Designing a minibinder against UPF0235 protein A2Z19_05945

The target is UPF0235 protein A2Z19_05945, from unclassified Deltaproteobacteria. Its site is mainly a face of beta strands, where hydrophobic and charged side chains lie side by side, bordered by loops.

Target sequence: MSKDYSSPDGTYVTLKIHLHPRAAHEEINGLRGDSVKVRVTAPALEDKANAALKKFVAKKLKIAVSHVEIIAGHHSREKLLRISGVTKAEVEKAFGIPLPPG

The starting binder, 94 residues long: SYGDYIYSIDVASLSQRQTNKYVEVYTFRSALLRQNPGLSRRQRRRARRALNKEFYVYAQRLQREGPGFTEQQLRQLARETMRRLERALRRVIQ

A model of the two together, with the target as the first chain:
């Protein structure tokens, strides 16, 4: 189960992401330390790569894109994502990997 | 602009404890508007801007000073920031 931060906003999952643009395929590419490696086909332009990341994650989890937020690292390959409306188990199943303790 | 705040904190530089506090405060900020459902669209926009400004100050201090903080200091900064977020929201409502 994802960590509950006891926020009035309810339950969410937080992921550290290492983003790789210009990939041949969009995919979840395992873990590197505490980060989930994610490949997107978008060019290395910040706005396009960030949009592609949110779209890919939302599609993978079958949720609205608005539920996927980049909350830190907008200008960096290392990002912090906050995903609402899912459990940690649901993310692990959809991504096909165990997530680091959060 | 403040309404479109983009957090420039370096995620790779944060320890797990610092990351956890960042997320806790971010989540508290995000929840404040949901705790106040009677806000008009204008009030909500002004609140978001005010809350984003306070959160930005927190994020910069956490990145700058956070590596040297004890767990107790991280908690104290987070609680102080949450109080500032609440005050910022109250000013918009009044």
């Amino acid at each position: 189960m994802s960590k509950d931060y006891s926020s009035p906003d309810g339950t969410y999952v937080t992921l550290k992401i290492h983003l790789h643009p210009r990939a041949a395929h969009e995919e979840i590419n395992g873990l590197r330390g505490d980060s989930v490696k994610v490949r997107v086909t978008a060019p290395a332009l910040e706005d396009k790569a960030n949009a592609a990341l949110k779209k890919f994650v939302a599609k993978k989890l079958k949720i609205a894109v608005s539920h996927v937020e980049i909350i830190a690292g907008h200008h960096s390959r290392e990002k912090l994502l906050r995903i609402s409306g899912v459990t940690k188990a649901e993310v692990e199943k959809a991504f096909g990997i165990p997530l680091p303790p959060g | 602009s403040y309404g479109d705040y983009i957090y420039s904190i370096d995620v790779a530089s944060l320890s797990q404890r610092q990351t956890n506090k960042y997320v806790e405060v971010y989540t508290f900020r995000s929840a404040l508007l949901r705790q106040n459902p009677g806000l008009s669209r204008r009030q909500r926009r002004r609140a978001r801007r005010a809350l984003n400004k306070e959160f930005y100050v927190y994020a910069q201090r956490l990145q700058r000073e956070g590596p040297g903080f004890t767990e107790q200091q991280l908690r104290q900064l987070a609680r102080e920031t949450m109080r500032r977020l609440e005050r910022a929201l109250r000013r918009v409502i009044q």

Every structure and outcome here is computed, and none is measured. Each variant is built on the best design so far and compared with it. Residues belong to the binder unless marked as the target's.

What does Y to I at position 22, in the first helix, do? Predicted binding is improved. Y22 lies against target I71, A72 and L80 and hydrogen-bonds to the backbone of target I71, whereas isoleucine only grazes target L80. The binder shifts, Y56 takes over the backbone bond, and R34 loses its salt bridge to target D9. The gain may come from this new placement, since position 22 itself loses contact. The edit is kept.

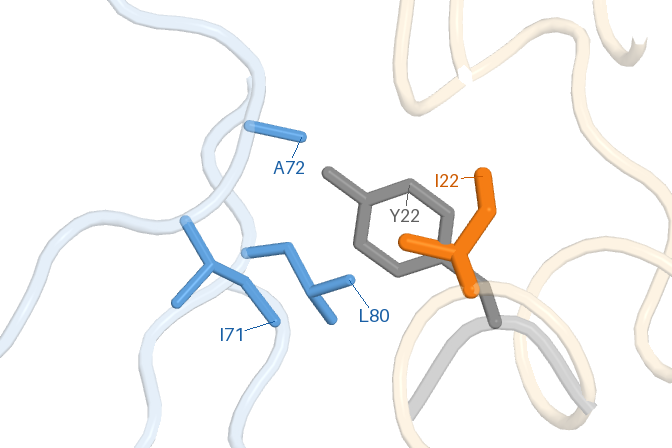
Y to I at position 22, with the old side chain gray, the new one orange, and target I71, A72 and L80 blue. Only one of the repeated predictions is pictured each time, with dashes for its possible hydrogen bonds; the text counts only contacts that most of the models share.

How about Y to Q at position 7, V to Y at 11, T to D at 27 and R to F at 34? The modelled interaction gets much weaker. V11, in a loop, nestles among target K16, A72, E78, K79 and L80. Tyrosine gives up the packing on target E78 and K79, and the binder moves, breaking the hydrogen bond from Y26 to target E69. New polar contacts from Q7 and D27 do not compensate. Tyrosine may be too large for the valine's niche, though no edit is isolated.

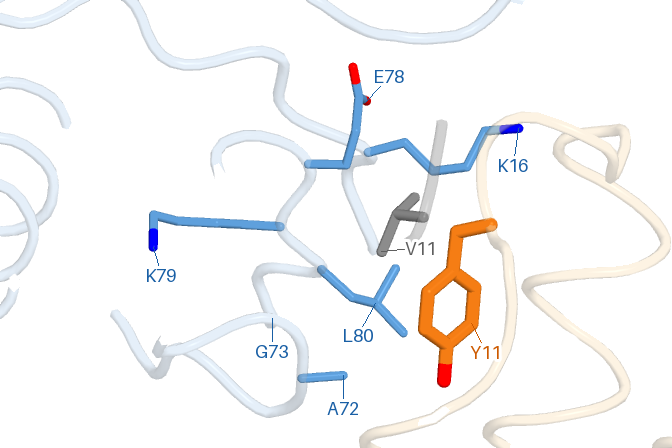
V to Y at position 11, among target K16, A72, E78, K79 and L80.

What follows from V to H at position 11, T to Q at 19 and R to Q at 34? Predicted binding is sharply reduced, and no reliable complex emerges. V11 and the first-helix residue T19 both rest on target K16 and L80, so larger, polar replacements plausibly disturb that shared patch.

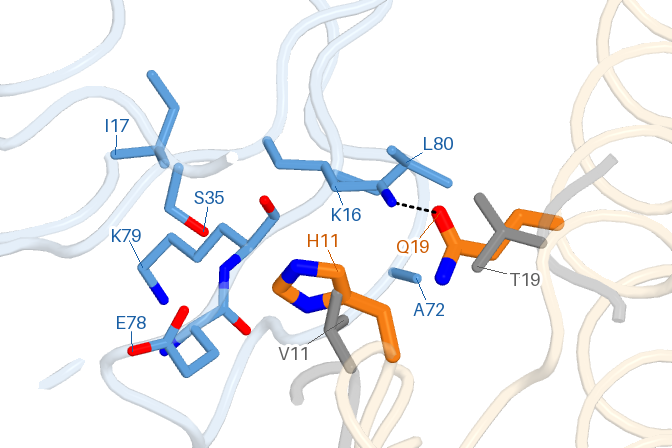
V to H at position 11 and T to Q at 19, near target K16, A72 and L80.

Does R to K at position 34, in the first helix, matter by itself? Predicted binding is essentially unchanged. The arginine sits near target R82, another positive charge, while lysine lies on target P8 and D9 and forms a salt bridge with the latter. These attractive contacts bring no clear benefit, and the edit is set aside.

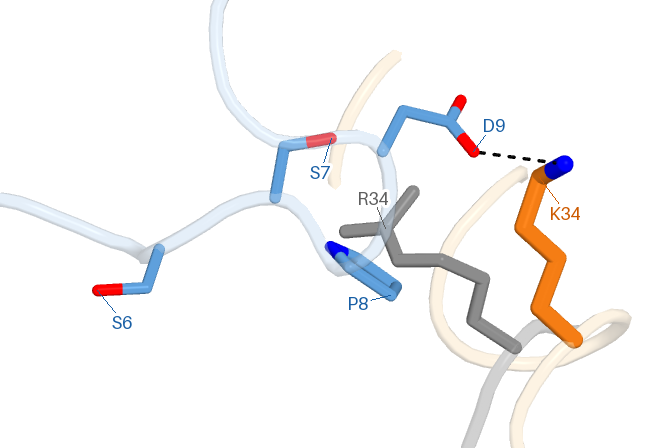
R to K at position 34, beside target S6, S7, P8 and D9.

And S to D at position 8? The modelled interaction stays about the same. This loop serine only brushes target H75, and aspartate finds no lasting partner, so little is lost or gained. Serine stays.

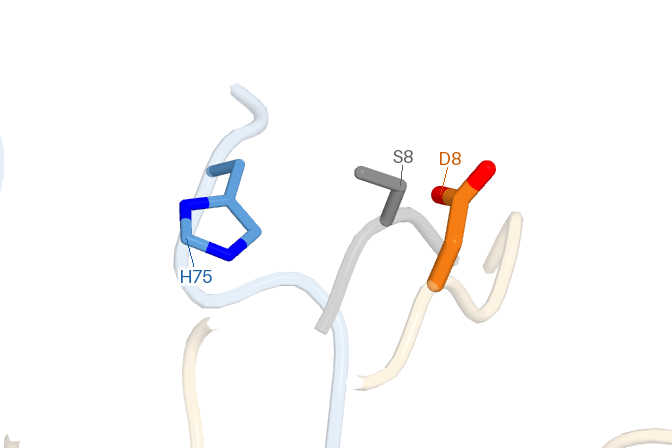
S to D at position 8, with target H75.

What if S to D at position 8 and R to K at 34 are combined with S to K at 30? The modelled interaction gets stronger. S30, in the first helix, hardly reaches target R82, but lysine extends along target E69 and R82 and pairs with the glutamate's negative charge. The binder shifts, bringing V23 onto target L80 and losing the Y56 backbone bond. D8 and K34 have no steady contacts and are each neutral alone, so the K30 salt bridge is the likeliest cause, despite the like charge nearby. All three edits carry forward.

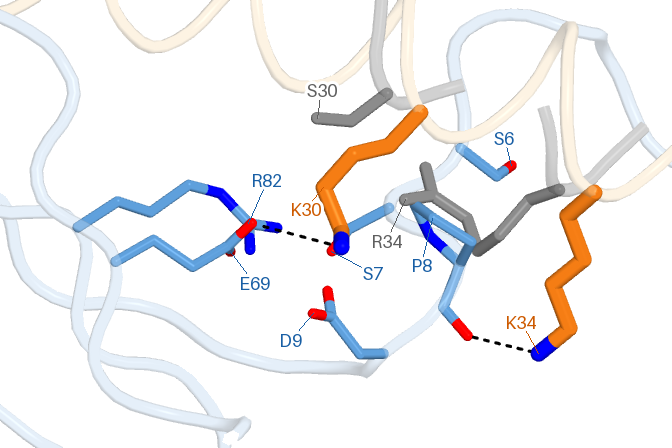
S to K at position 30 and R to K at 34, near target P8, D9, E69 and R82.

How does the binder respond to Y to F at position 7, I to Y at 9, Y to F at 26 and M to S at 82? Predicted binding is reduced. F26 keeps the first helix's ring against target E69, I71 and R82, but lacks the hydroxyl that bonds to target E69. F7 loses most of the tyrosine's hold on target H74 and H75. Position 9 still meets target A72, and position 82 makes no stable contact, so the missing hydroxyls are reasonable suspects.

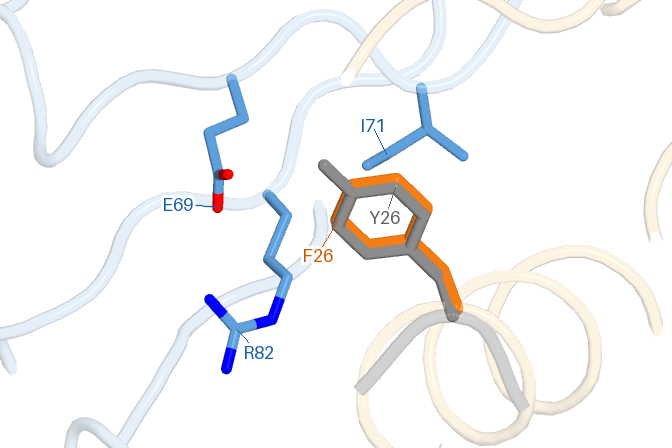
Y to F at position 26, with target E69, I71 and R82.

What comes of I to V at position 6, A to V at 12, E to L at 24 and F to L at 28? The result is a weaker modelled interaction. The shorter loop residue at 6 leaves target A72, Y7 comes off target H74 and H75, and T19 parts from target K16. Contacts at 12 and 24 hardly change, and L28 gains target Y5. The losses around the loop may outweigh that gain.

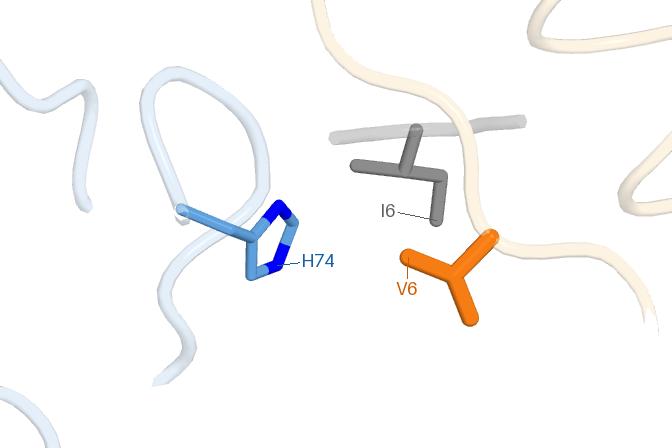
I to V at position 6 near target H74, with the old binder laid onto the new pose.

What about T to I at position 19, I to Y at 22, T to D at 27 and K to R at 34? Predicted binding is reduced. Y22 recovers its backbone bond to target I71, and D27 and R34 form salt bridges with target R82 and D9, respectively. However, position 19 loses target K16, and as the binder shifts, V11 leaves target L80 and Y7 leaves target H74 and H75. The new charge pairs apparently cannot repay the lost packing.

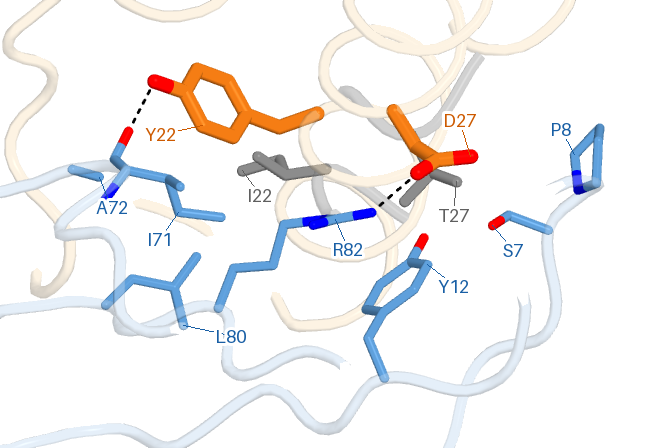
T to D at position 27 and I to Y at 22, with target Y12, I71, A72, L80 and R82.

Where do I to V at position 6, F to V at 28 and A to V at 31 lead? The modelled interaction gets weaker. In the first helix, V28 and V31 both reach target Y5, and V31 also presses on target P8. V6 trades packing on target A72 for a faint touch on target H74. With mostly gains on show, the contacts do not explain the decline.

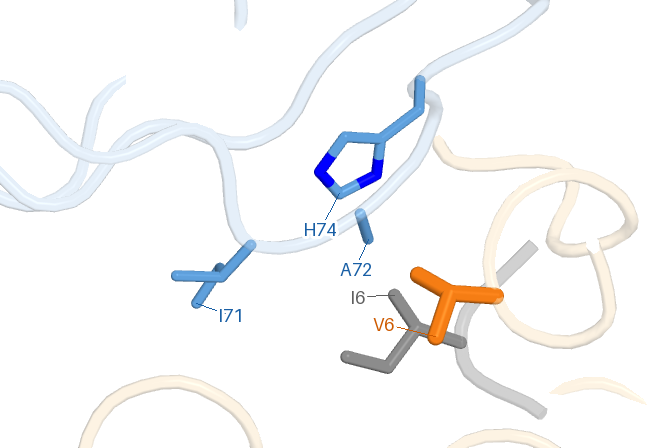
I to V at position 6, near target I71, A72 and H74.

What is the effect of I to F at position 22 alone? Predicted binding is reduced. Isoleucine now rests on target L80, and phenylalanine adds target I71 and A72. Unlike tyrosine, it cannot hydrogen-bond to the backbone there, so it may cover a polar strand edge without offering a partner. A broader contact is not automatically a better one.

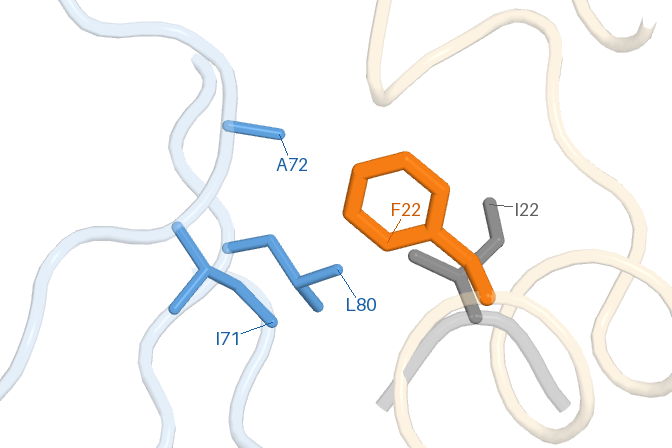
I to F at position 22, beside target I71, A72 and L80.

How do E to V at position 24, T to F at 27 and K to Y at 30 fare? The modelled interaction is far weaker, with no dependable placement of the binder. T27 fits against target Y12 and R82 and hydrogen-bonds to the arginine, while K30 pairs with target E69. Phenylalanine cannot supply that hydrogen bond, nor tyrosine that charge, and the rings may crowd this polar patch.

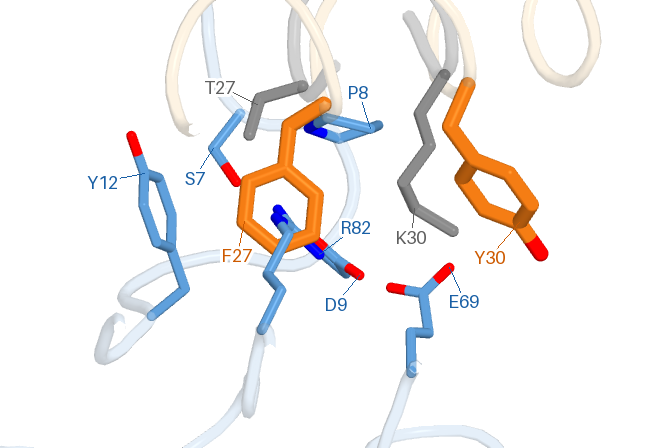
T to F at position 27 and K to Y at 30, laid onto the earlier design's pose near target Y12, E69 and R82.

What happens with T to S at position 27, K to R at 34 and F to L at 69? Predicted binding is reduced. Serine keeps the hydrogen bond to target R82 but, lacking threonine's methyl group, loses the packing on target Y12 and R82. R34 merely skims target D9, and Y7 loses target H74. The methyl may matter, although loop position 69, outside the interface, could act through the fold.

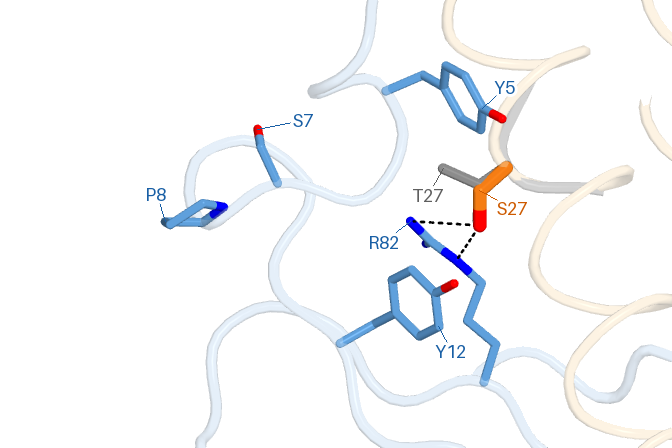
T to S at position 27, with target S7, P8, Y12 and R82.

And V to W at position 11, A to Y at 12, N to Y at 20 and T to W at 27? Predicted binding falls steeply, leaving no trustworthy structure to inspect. Before the edits, A12 sits on target E78 and N20 lightly meets target T14 and G102. Large rings here and in the niches of V11 and T27 probably keep the surfaces from fitting together.

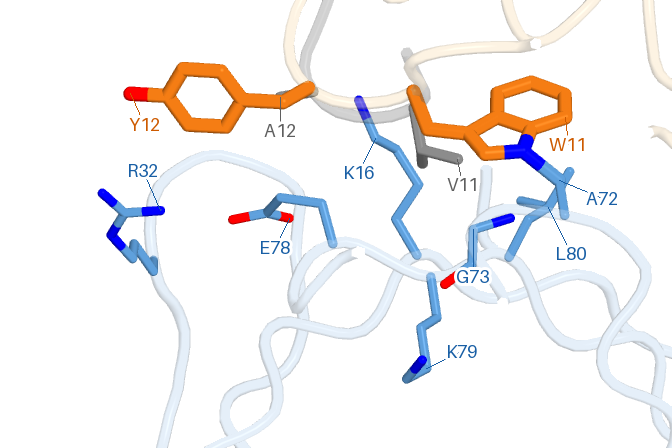
V to W at position 11 and A to Y at 12, near target K16, A72, E78 and L80.

What do V to L at position 11, L to D at 14, T to D at 27 and K to F at 30 bring? The modelled interaction gets much weaker, and the binder's position is uncertain. The edits alter the V11 contact, the loop residue whose backbone bonds to target K16, and the partners of target R82 and E69. Since loop and helix change together, leucine's extra bulk cannot be singled out.

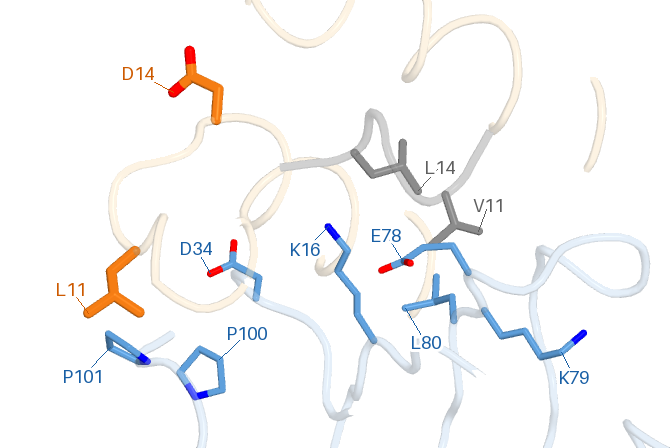
V to L at position 11 and L to D at 14, laid onto the earlier design's pose near target K16, E78 and L80.

How does a variant with I to V at position 9, T to F at 27 and K to V at 34 compare? Predicted binding is greatly reduced, with no convincing docked arrangement. I9 ordinarily touches target A72, and K34 has no regular partner. V11 and K30 are intact, so suspicion falls on the ring that replaces T27 beside target Y12 and R82.

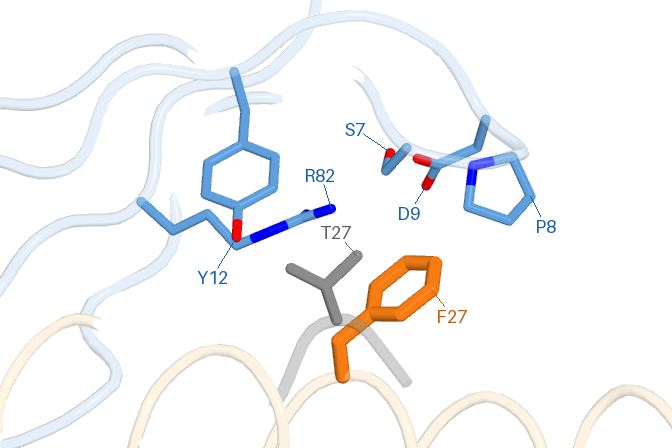
T to F at position 27, near target S7, P8, D9, Y12 and R82.

What of Y to H at position 7, T to V at 19, Y to G at 26 and T to N at 27? The modelled interaction weakens greatly, and the complex cannot be placed with confidence. All four original residues touch the target. Glycine removes the whole ring lying on target E69, I71 and R82, and may also loosen the helix.

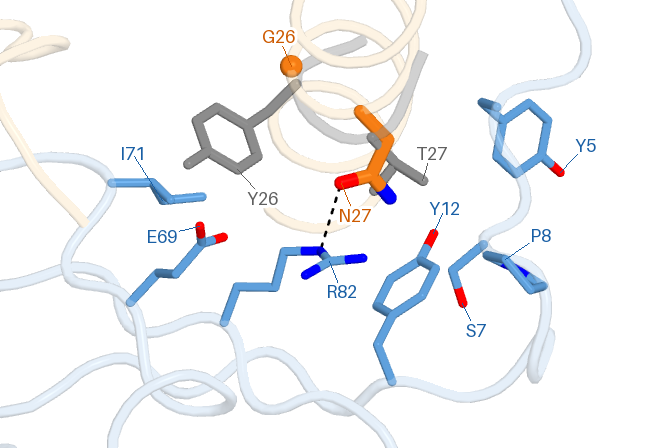
T to N at position 27 and Y to G at 26, with target Y12, E69, I71 and R82.

What results from I to G at position 6, I to Y at 22, E to D at 24 and R to M at 79? Predicted binding is improved. Y22 spreads over target I71, A72 and L80 and restores its backbone bond. G6 releases target A72, and in the shifted complex Y7 leaves target H74 and H75 while D8 bonds to the backbone of target G73 and H74. D24 only grazes target Y12, and M79, in the third helix, has no lasting contact. Glycine's flexibility may help the loop settle, but similar Y22 and D8 contacts appear in an earlier variant with reduced predicted binding, so the credit belongs to the combination. All four edits are kept.

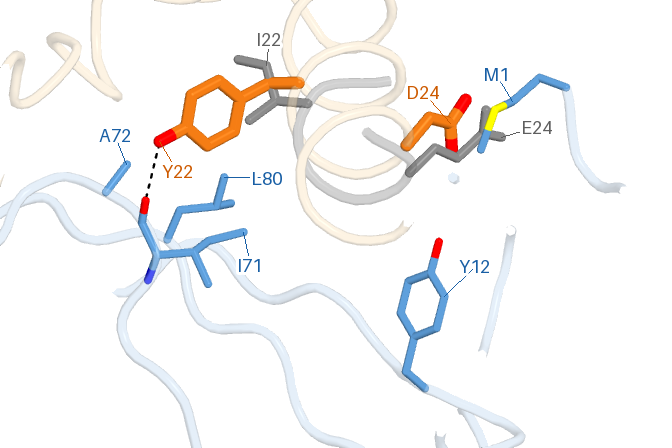
I to Y at position 22 and E to D at 24, with target Y12, I71, A72 and L80.

This variant is the best overall, with a confidently modelled interface and predicted binding far stronger than at the start. It carries G6, D8, D24, K30, K34 and M79, with position 22 back to tyrosine.

Final sequence: SYGDYGYDIDVASLSQRQTNKYVDVYTFRKALLKQNPGLSRRQRRRARRALNKEFYVYAQRLQREGPGFTEQQLRQLAMETMRRLERALRRVIQ

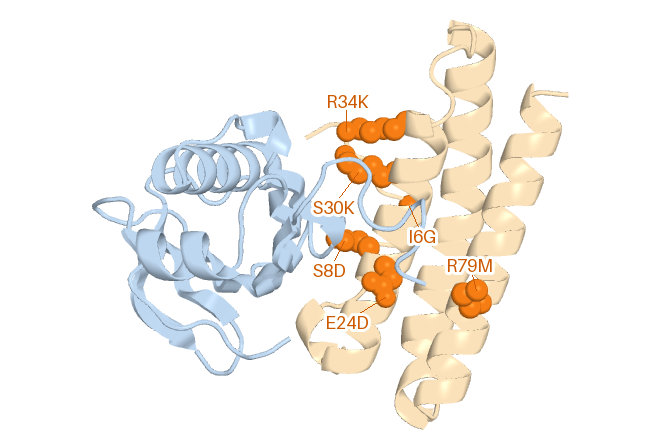
The whole final complex, with the target pale blue, the binder pale orange, and side chains that differ from the start as orange spheres.

The predictions favor a binder that meets this target with a loop and one helix face. In the loop, they favor a compact valine at 11 among target K16, A72 and E78 to L80, a small neighbor at 12, and a backbone bond from 14 to target K16. Aspartate at 8 can engage the backbone of target G73 to H75 when the placement allows.

Along the helix, they favor threonine at 19 on target K16 and L80, tyrosine at 26 over target E69, I71 and R82, a small, branched hydrogen-bonding threonine at 27 against target R82, and lysine at 30, which finally pairs with both target D9 and E69. Position 22 takes isoleucine or tyrosine depending on its surroundings, while phenylalanine is disfavored. The things to avoid are larger side chains at 11, replacements at 27, especially rings, and loss of the tyrosine at 26 or the charge at 30. Each consistently accompanies reduced predicted binding, though always alongside other edits.